# Interface substitutions in a nanobody designed against a DUF4240 protein

The target was a DUF4240 domain-containing protein from Micromonosporaceae.

Target sequence: MGEATLSCSAVTVRSVDEYKFWGLIGECRQESGNNTELASRVLFRRLRTLDATGVTEFVRLWERARSRLSSWPVTDAACLLLGPVKEEDLCQIQDWIISYGRTAVERISADPDNLIDLAADAGNARAQWFDEFMTEAHIVVSGAWPLGYDPDGPEDLTGERADLRDPATAHRQFPRLAAFRHDHPERGLPELR

Starting nanobody (VHH): QVQLQESGGGLVQAGGSLRLSCTTSGHKSRSGYHSWFRQAPGEEREFVGAISWSEAYLDYADSVKGRFTISRDNAKNTFYLQMNSLKTEDTAVYYCAKADYGKLPNEESDPDYWGQGTQVTVSS

Predicted starting complex, target first:
Amino acid sequence: MGEATLSCSAVTVRSVDEYKFWGLIGECRQESGNNTELASRVLFRRLRTLDATGVTEFVRLWERARSRLSSWPVTDAACLLLGPVKEEDLCQIQDWIISYGRTAVERISADPDNLIDLAADAGNARAQWFDEFMTEAHIVVSGAWPLGYDPDGPEDLTGERADLRDPATAHRQFPRLAAFRHDHPERGLPELR
Amino acid sequence: QVQLQESGGGLVQAGGSLRLSCTTSGHKSRSGYHSWFRQAPGEEREFVGAISWSEAYLDYADSVKGRFTISRDNAKNTFYLQMNSLKTEDTAVYYCAKADYGKLPNEESDPDYWGQGTQVTVSS
């Protein structure tokens, strides 16, 4: 009787496309000298060197990364750091986080209080053009808009919204961001508008 | 949605210059392609030109090539139409426009969003 041993070991394997996706994002940040706005322009140039299949897969993976950040806790964290925040800017803020690479997305999606790690660059959260350059690169390379891509992102956020007007709630759920907010009273209210 | 507001129209002598501005607002107003159209009295709207976000794509109607220049200021969410060497046949209401996602900026496109228009009158 032959052996039918199935090992159910969980091996974390990233597809070659995911590895290249995050690698390209990291290279854009490195080439720009850690300049967020310039990194979005580097991405435009780099994507235009790919074939149509490569650019289409890049856009799909970017959309998946946005989906991981499409939650009330991440949105509440953004409001604490950047607020007030317009609903129309949420995808741009997610793109800002994605531009810092896989580890940033993983840490912030798992514990949105880690958004504090990007505080020194908060001024660029809404001053970069990753979406615009990425989608234009796709049109240039493939002659078409990315199939099924919605630049507005999903309308529904997962998870539960916190009452950020209650300081005890903000401090308990987002201790580092709440402390940061306390130390920077010149910013507006931490609300989604 | 996307809102577009033109400004800068007026009366100018033939041979003169005028710069129109289109300020955009609303969700995703910056992405994709933006275009200028014009409509003289009793005429159909005609394409004037279009520009992409990166400015890598620029297109102009033959009637304005060499005289008109489209540009953008991404930080201000503003697009410009610089009109030089104006002729009386350039007299029209000028509209800025934006197509929804998935449309290319060409003469056959039917833009989804339009400004209110600004009058340009070129006197002889």
């Amino acid at each position: 009787m032959g052996e039918a041993t199935l090992s159910c070991s969980a091996v974390t394997v990233r597809s070659v496309d995911e590895y290249k996706f995050w690698g390209l994002i990291g290279e854009c940040r490195q080439e720009s000298g850690n300049n967020t706005e310039l990194a979005s322009r580097v991405l435009f140039r780099r994507l235009r060197t790919l074939d149509a299949t490569g650019v289409t897969e890049f856009v799909r993976l970017w959309e998946r990364a946005r989906s991981r950040l499409s939650s009330w806790p991440v949105t509440d964290a953004a409001c604490l750091l950047l607020g007030p925040v317009k609903e129309e800017d949420l995808c741009q803020i997610q793109d800002w986080i994605i531009s810092y690479g896989r580890t940033a997305v993983e840490r912030i999606s798992a514990d949105p209080d880690n958004l504090i790690d990007l505080a020194a660059d908060a001024g660029n959260a809404r001053a970069q053009w990753f979406d615009e350059f990425m989608t234009e690169a796709h049109i240039v390379v493939s002659g078409a808009w990315p199939l099924g891509y919605d630049p507005d992102g999903p309308e529904d956020l997962t998870g539960e919204r916190a009452d950020l007007r209650d300081p005890a709630t903000a401090h308990r759920q987002f201790p580092r961001l709440a402390a940061f907010r306390h130390d920077h009273p010149e910013r507006g209210l931490p609300e989604l508008r | 949605q996307v809102q577009l507001q033109e400004s800068g129209g007026g009366l100018v002598q033939a041979g003169g210059s005028l710069r129109l501005s289109c300020t955009t607002s609303g969700h995703k107003s910056r992405s994709g392609y933006h275009s200028w159209f014009r409509q003289a009295p009793g005429e159909e709207r005609e394409f004037v030109g279009a520009i992409s976000w990166s400015e890598a794509y620029l297109d102009y109607a033959d009637s304005v090539k060499g005289r008109f220049t489209i540009s953008r200021d991404n930080a201000k969410n503003t697009f410009y139409l610089q009109m030089n060497s104006l002729k009386t046949e350039d007299t029209a209401v000028y509209y800025c426009a934006k197509a929804d996602y998935g449309k290319l900026p060409n003469e056959e496109s039917d833009p989804d969003y339009w400004g209110q228009g600004t009058q340009v009158t070129v006197s002889s």

The target site combined helical residues, including F44, R48, E88, D131, E132, F133, E136 and I139, with loop residues W129, W145 and Y149 through D152. It thus interspersed acidic groups with hydrophobic surfaces. The binder faced it with all three complementarity-determining regions (CDRs). Numbering is sequential along each chain and follows no antibody scheme.

No binder was made or assayed; all structures and outcomes were computed. Each candidate was built on the running best, initially the starting nanobody, and compared with it.

## CDR1 flanks and the CDR3 leucine

The first candidate carried G26E/Y33P. Binder G26 had only grazed target E88, and binder Y33 had made no persistent contact. The predicted effect on binding was unfavorable, and no reliable pose emerged. Glutamate may have been repelled by the acidic surface, or proline may have distorted the loop.

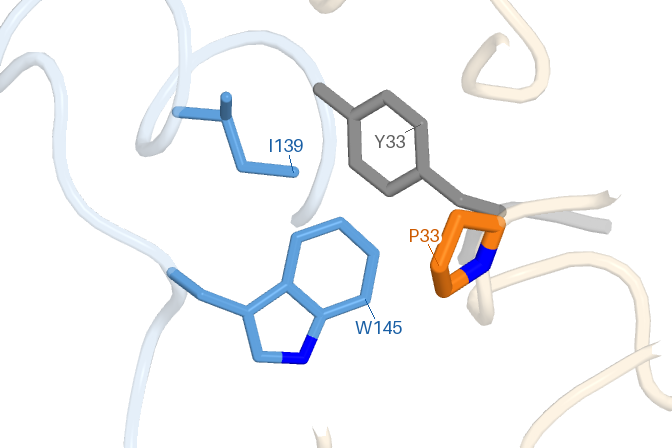
Binder Y33P is shown near target I139 and W145, with the old side chain gray, the new one orange and target residues blue. The close-ups each come from a single predicted structure, whose polar contacts are dashed; the description keeps to bonds found in a majority of the models.

L104G removed a CDR3 side chain that had rested against target I139. The variant was expected to bind more weakly than the running best and could not be placed with confidence. Glycine probably both gave up a hydrophobic contact and made the loop more flexible.

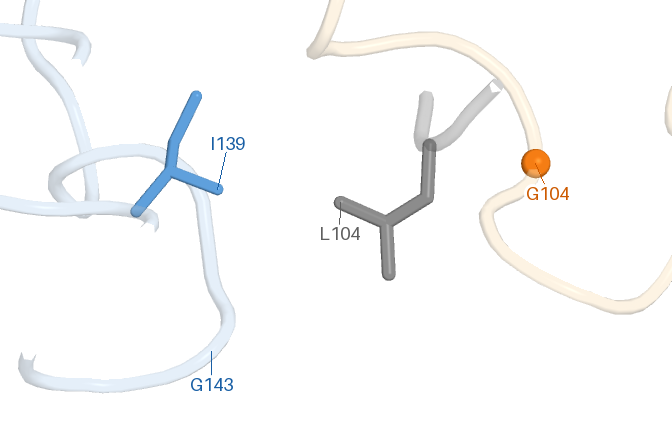
Binder L104G is overlaid on the earlier design's pose, beside target I139 and G143.

G26Y/Y33V again replaced the binder glycine beside target E88 and the binder tyrosine that lacked a steady partner. Weaker binding was computed, with no well-defined pose. The sparse original contacts did not explain this, although the two candidates altered here suggested that G26, Y33 or both supported the shape of CDR1.

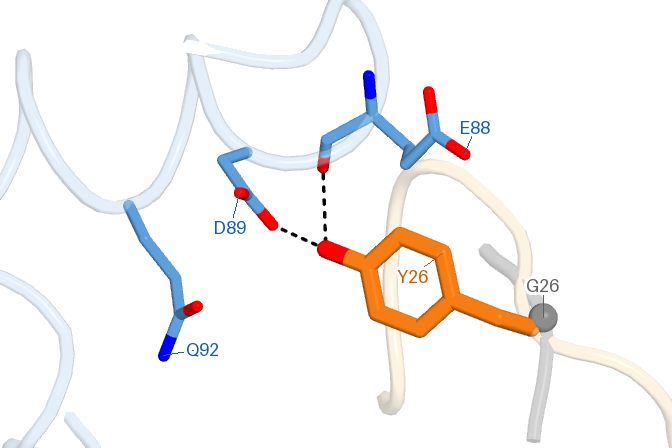
Binder G26Y is shown with target E88, D89 and Q92.

## CDR2 and the surface around target E136

W53F reduced the size of a CDR2 aromatic residue that had lain against target W129 and E132. Its predicted effect was strongly favorable, and it became the running best. Binder F53 kept both contacts, added target F133 and formed a backbone hydrogen bond to target E136, although binder R30 lost its hydrogen bond to target Q92. The smaller ring presumably let the loop settle more closely against the helix.

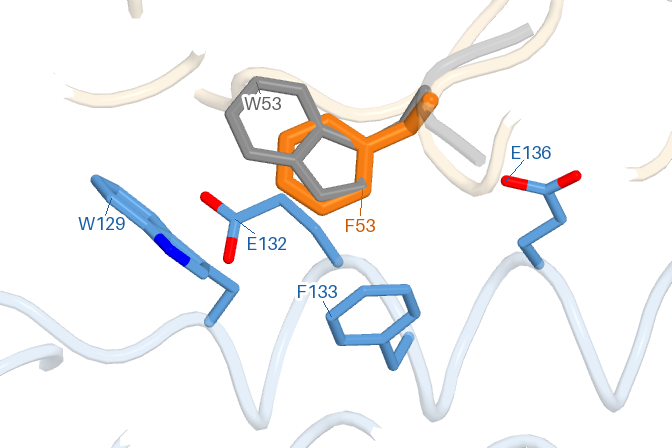
Binder W53F is shown with target W129, E132, F133 and E136.

S54L/E55G altered the next two positions. Binder S54 had touched target F44 and F133 and hydrogen-bonded to target E136 through both backbone and side chain, whereas binder E55 had no stable partner. The variant was expected to bind much more weakly than the running best.

Leucine retained the packing and backbone bond but lacked the hydroxyl, and binder G55 only brushed target E136. The pose shifted: binder Y33 reached target W145, binder A56 reached target E136 and I139, and binder L104 left I139. Loss of the serine hydrogen bond was a plausible cause, though glycine's flexibility could have contributed.

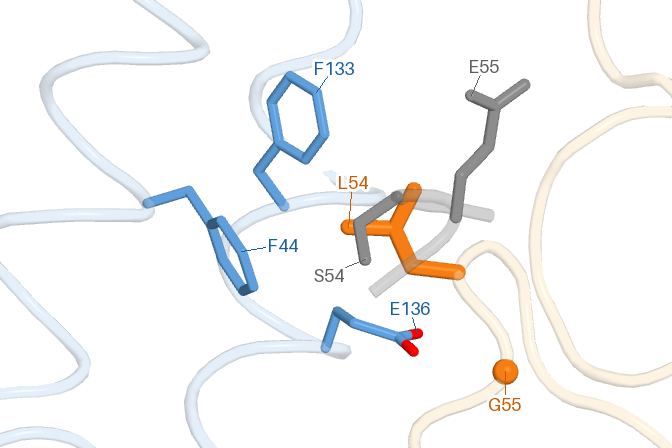
Binder S54L/E55G is shown with target F44, F133 and E136.

In S52E/Y101L, the original serine had hydrogen-bonded to target E136, and the CDR3 tyrosine had contacted target W145 and P151. Computed binding was much weaker, and the complex had no dependable geometry. Placing a carboxylate beside target E136 probably turned a hydrogen bond into repulsion, but this pair did not separate that effect from loss of the aromatic ring.

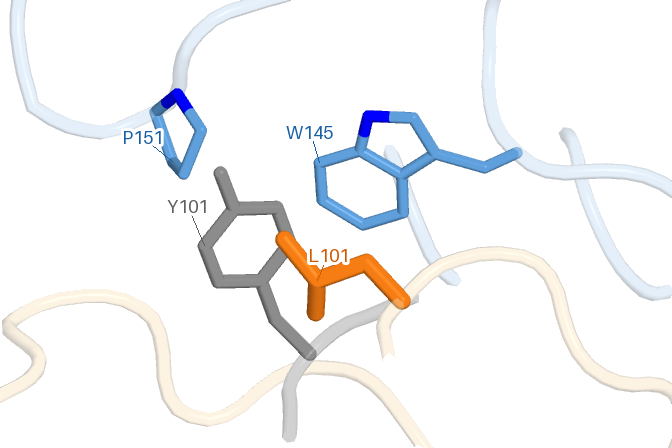
Binder Y101L is shown with target W145 and P151.

## CDR1 and the acidic surface

K28N/S29F replaced a binder lysine that had formed a salt bridge with target D152 and a serine that had sat against target P151. The predicted effect was strongly unfavorable, and no trustworthy pose was obtained. Asparagine could not supply the positive charge, and phenylalanine may have been too bulky for the space.

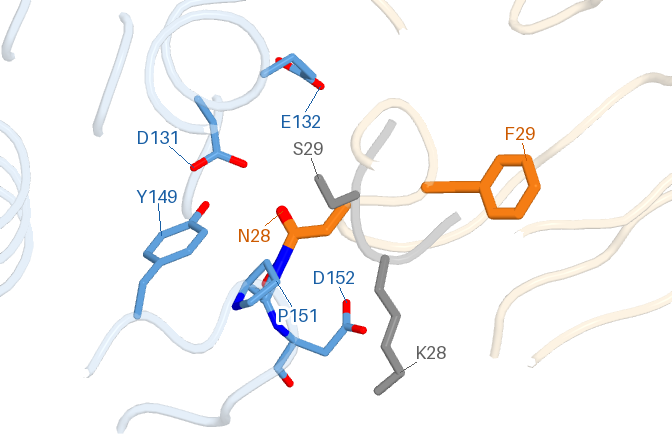
Binder K28N/S29F is shown with target D131, E132, Y149, P151 and D152.

H27R/S31H changed binder H27, which had no consistent contact, and binder S31, which had hydrogen-bonded to target T135 and touched target W145. The variant was expected to bind more strongly than the running best, and both substitutions were carried forward. Binder R27 formed salt bridges with target E87 and D152 and lay against E88. Binder H31 hydrogen-bonded to target D131 and contacted target E132, W145 and P151. Better charge pairing and fuller packing may both have helped.

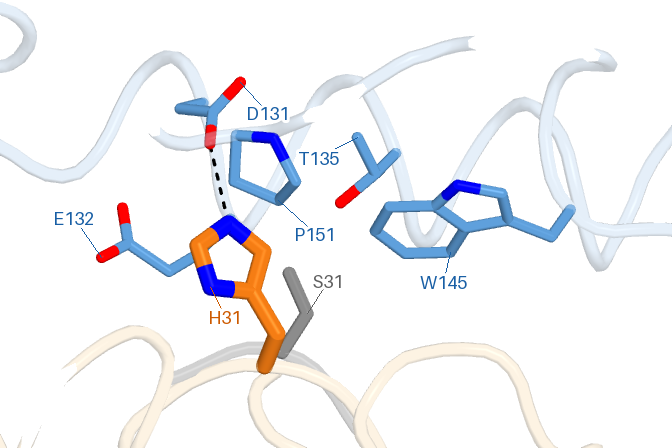
Binder S31H is shown with target D131, E132, T135, W145 and P151.

Before R30H/Y101Q, binder R30 had lain along target W129 and E132, forming a salt bridge with the latter, and binder Y101 had covered target W145 and P151. Weaker binding was computed for the pair. Both replacements kept their packing partners, but the salt bridge became a hydrogen bond, and binder K28 lost a salt bridge with target D150. Reduced electrostatic attraction was a likely contributor.

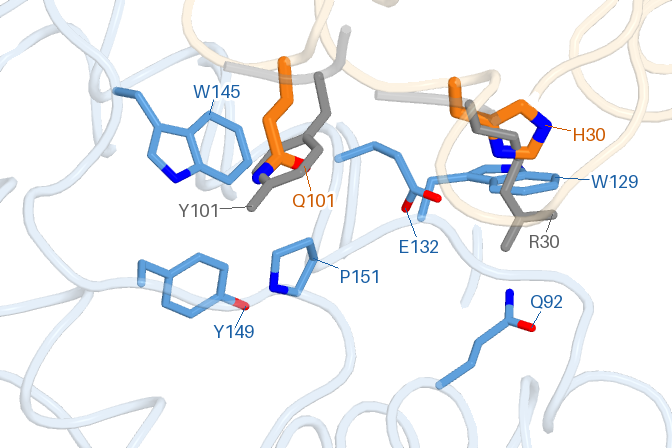
Binder R30H/Y101Q is shown with target Q92, W129, E132, W145, Y149 and P151.

R30L/S54V replaced the binder arginine paired with target E132 and the binder serine bonded to target E136. The predicted effect was strongly unfavorable, leaving the pose uncertain. Neither aliphatic side chain could donate a hydrogen bond, so two target carboxylates probably lost polar partners at once.

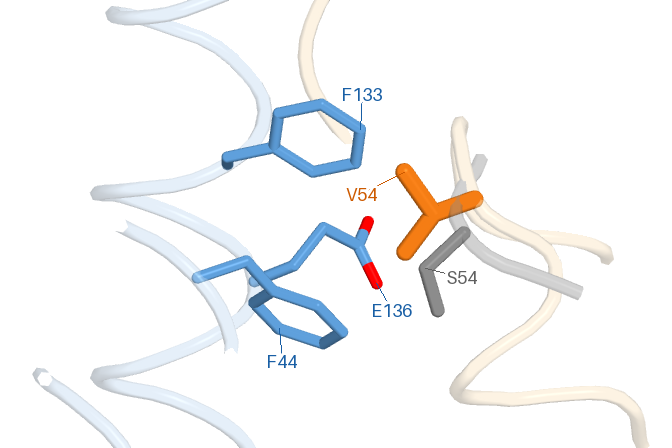
Binder S54V is shown with target F44, F133 and E136.

## The patches around target F44 and W145

A56S/Y101L changed a binder alanine that had touched target F44 and the tyrosine that had rested on target W145 and P151. Binding was expected to be on par with the running best, which was retained. Binder S56 hydrogen-bonded to target E136, while binder L101 kept only target W145. Binder Y33 replaced L104 against target I139. Gains and losses may have cancelled, and the tolerance of Y101L here pointed toward S52E as the larger liability in the earlier pair.

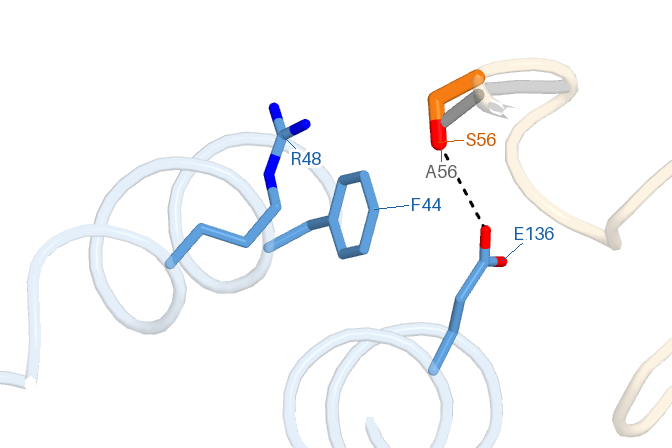
Binder A56S is shown with target F44, R48 and E136.

S54L/A56L enlarged two binder residues that had contacted target F44, with the serine also engaging target F133 and E136. Much weaker binding was computed. Binder L54 touched target E132 and F133 but made neither hydrogen bond to E136, and binder L56 lay against target F44 and E136. Binder F53 lost target F133, and binder K28 lost target D150 and P151. As in the other candidates lacking S54, a nonpolar group beside the carboxylate was a likely problem.

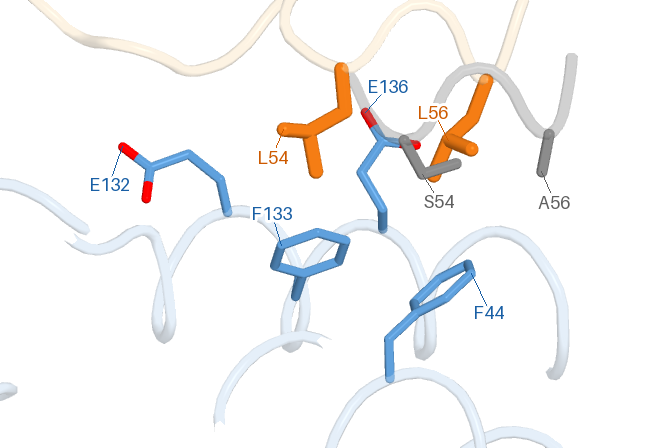
Binder S54L/A56L is shown with target F44, E132, F133 and E136.

A56L/G102F combined the same replacement beside target F44 with a change at a CDR3 glycine that had scarcely reached target W145. The predicted effect was favorable, and this candidate became the running best. Binder L56 spanned target F44 and R48, and binder F102 packed against target W145. Added nonpolar contact at either position could explain the gain. The result also suggested that A56L had not by itself caused the preceding decline.

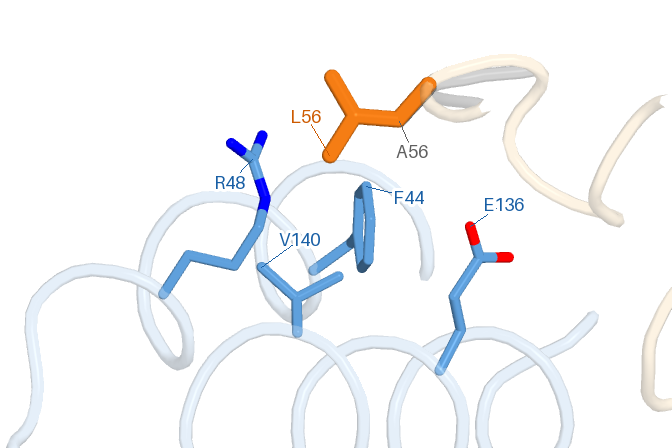
Binder A56L is shown with target F44, R48, E136 and V140.

## The target helix at E132 and its neighboring surfaces

In R27Y/F53L, the original arginine had touched target E88 and formed a salt bridge with target D152. The phenylalanine had contacted target W129, E132 and F133, with its backbone bonded to E136. The variant was expected to bind much more weakly than the running best.

Binder Y27 still touched target E88 but offered D152 only a hydrogen bond, and binder L53 kept the packing without the backbone bond. Binder K28 lost its contacts with target D150 and D152, while binder R30 gained a hydrogen bond to the backbone of target Q128. Lost charge pairing, poorer seating of CDR2 or both may have been responsible.

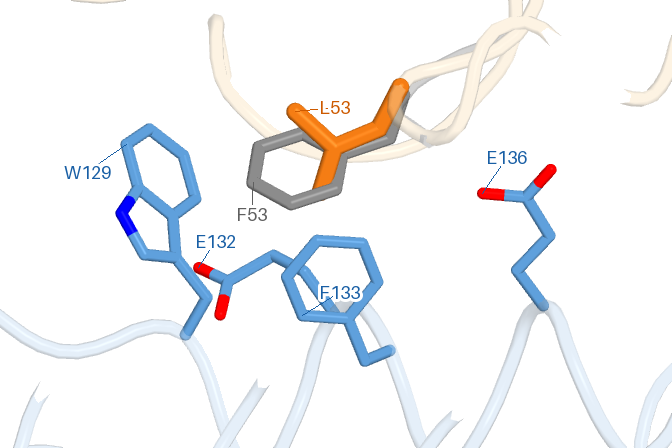
Binder F53L is shown with target W129, E132, F133 and E136.

H31S restored the starting serine in place of a histidine that had bonded to target D131 and nestled among target E132, W145 and P151. Computed binding was much weaker. Serine touched only target T135, and its neighbors rearranged. Binder R27 lost its salt bridge with target D152 and met target G153. Binder K28 left target D150 and P151 for a salt bridge with target D131, close to the like-charged target R66. This single substitution isolated the contribution of H31, which probably both filled the space and positioned the charged residues of CDR1.

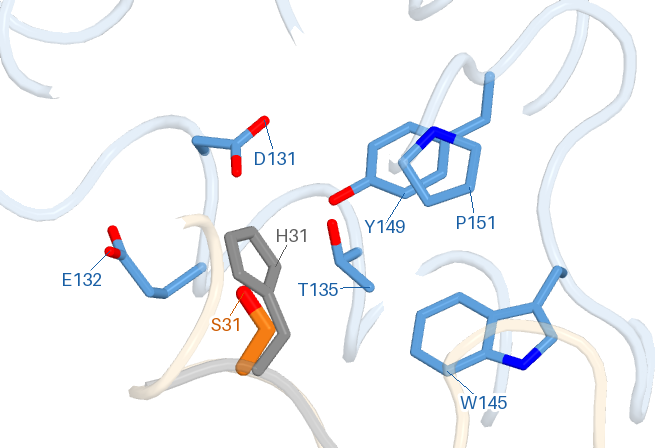
Binder H31S is shown with target D131, E132, T135, W145, Y149 and P151.

L56V/F102Y changed the binder leucine lying against target F44 and R48 and the phenylalanine against target W145. The predicted effect was essentially null, and the running best was kept. Binder V56 retained only target F44, and binder Y102 retained target W145. Binder R27 no longer packed against target D152, and binder R30 lost its salt bridge with target E132. Preserved hydrophobic contact may have sufficed, although the contacts did not explain why the losses cost so little.

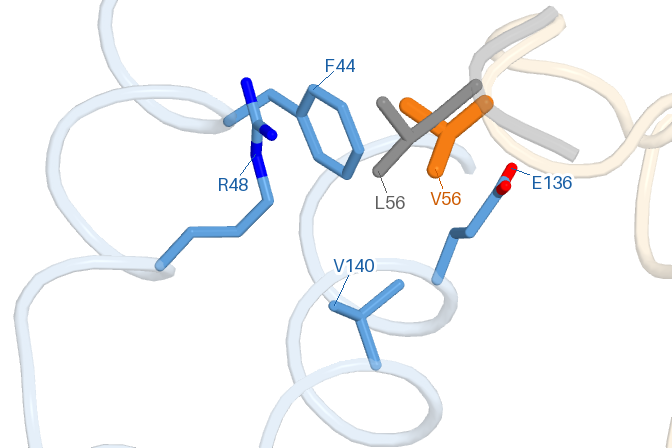
Binder L56V is shown with target F44, R48, E136 and V140.

## The interface as a whole

The best design overall carried H27R/S31H/W53F/A56L/G102F. It had a confidently modelled interface and was predicted to bind far better than the starting nanobody.

Final sequence: QVQLQESGGGLVQAGGSLRLSCTTSGRKSRHGYHSWFRQAPGEEREFVGAISFSELYLDYADSVKGRFTISRDNAKNTFYLQMNSLKTEDTAVYYCAKADYFKLPNEESDPDYWGQGTQVTVSS

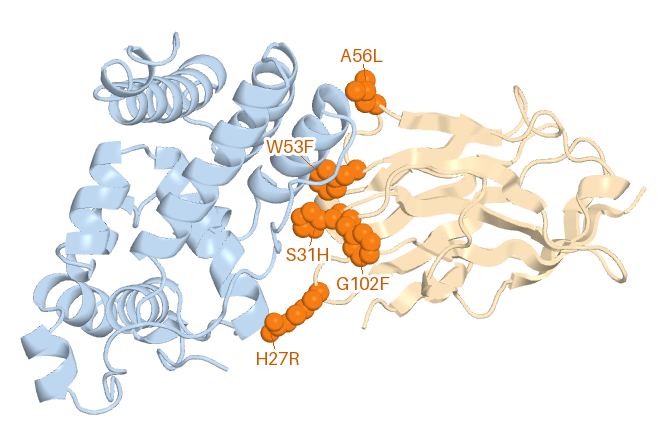
The final complex is shown with the target pale blue, the binder pale orange and side chains that differ from the start as orange spheres.

In CDR1, the predictions favored positive charges at binder positions 27, 28 and 30, facing target D152, D150 and E132, respectively. They also favored histidine over serine at 31, where it combined packing with a hydrogen bond to target D131. In CDR2, they favored small hydroxyl side chains at 52 and 54 for target E136, and phenylalanine over tryptophan at 53 against target W129 and F133.

Hydrophobic contacts completed the modelled interface: an aliphatic residue at binder position 56 for target F44, aromatic rings at 101 and 102 for target W145, and leucine at 104 for target I139. Positions 56, 101 and 102 accepted some variation. Only the preferences at 31, 53 and 104 rested on single substitutions, and the others were inferred from pairs.

The predictions argued against an acidic residue at binder position 52, nonpolar residues at 54, glycine at 104, removal of the CDR1 charges, and joint replacement of G26 and Y33. Overall, they favored adding hydrophobic contact only where the target's carboxylates kept their polar partners.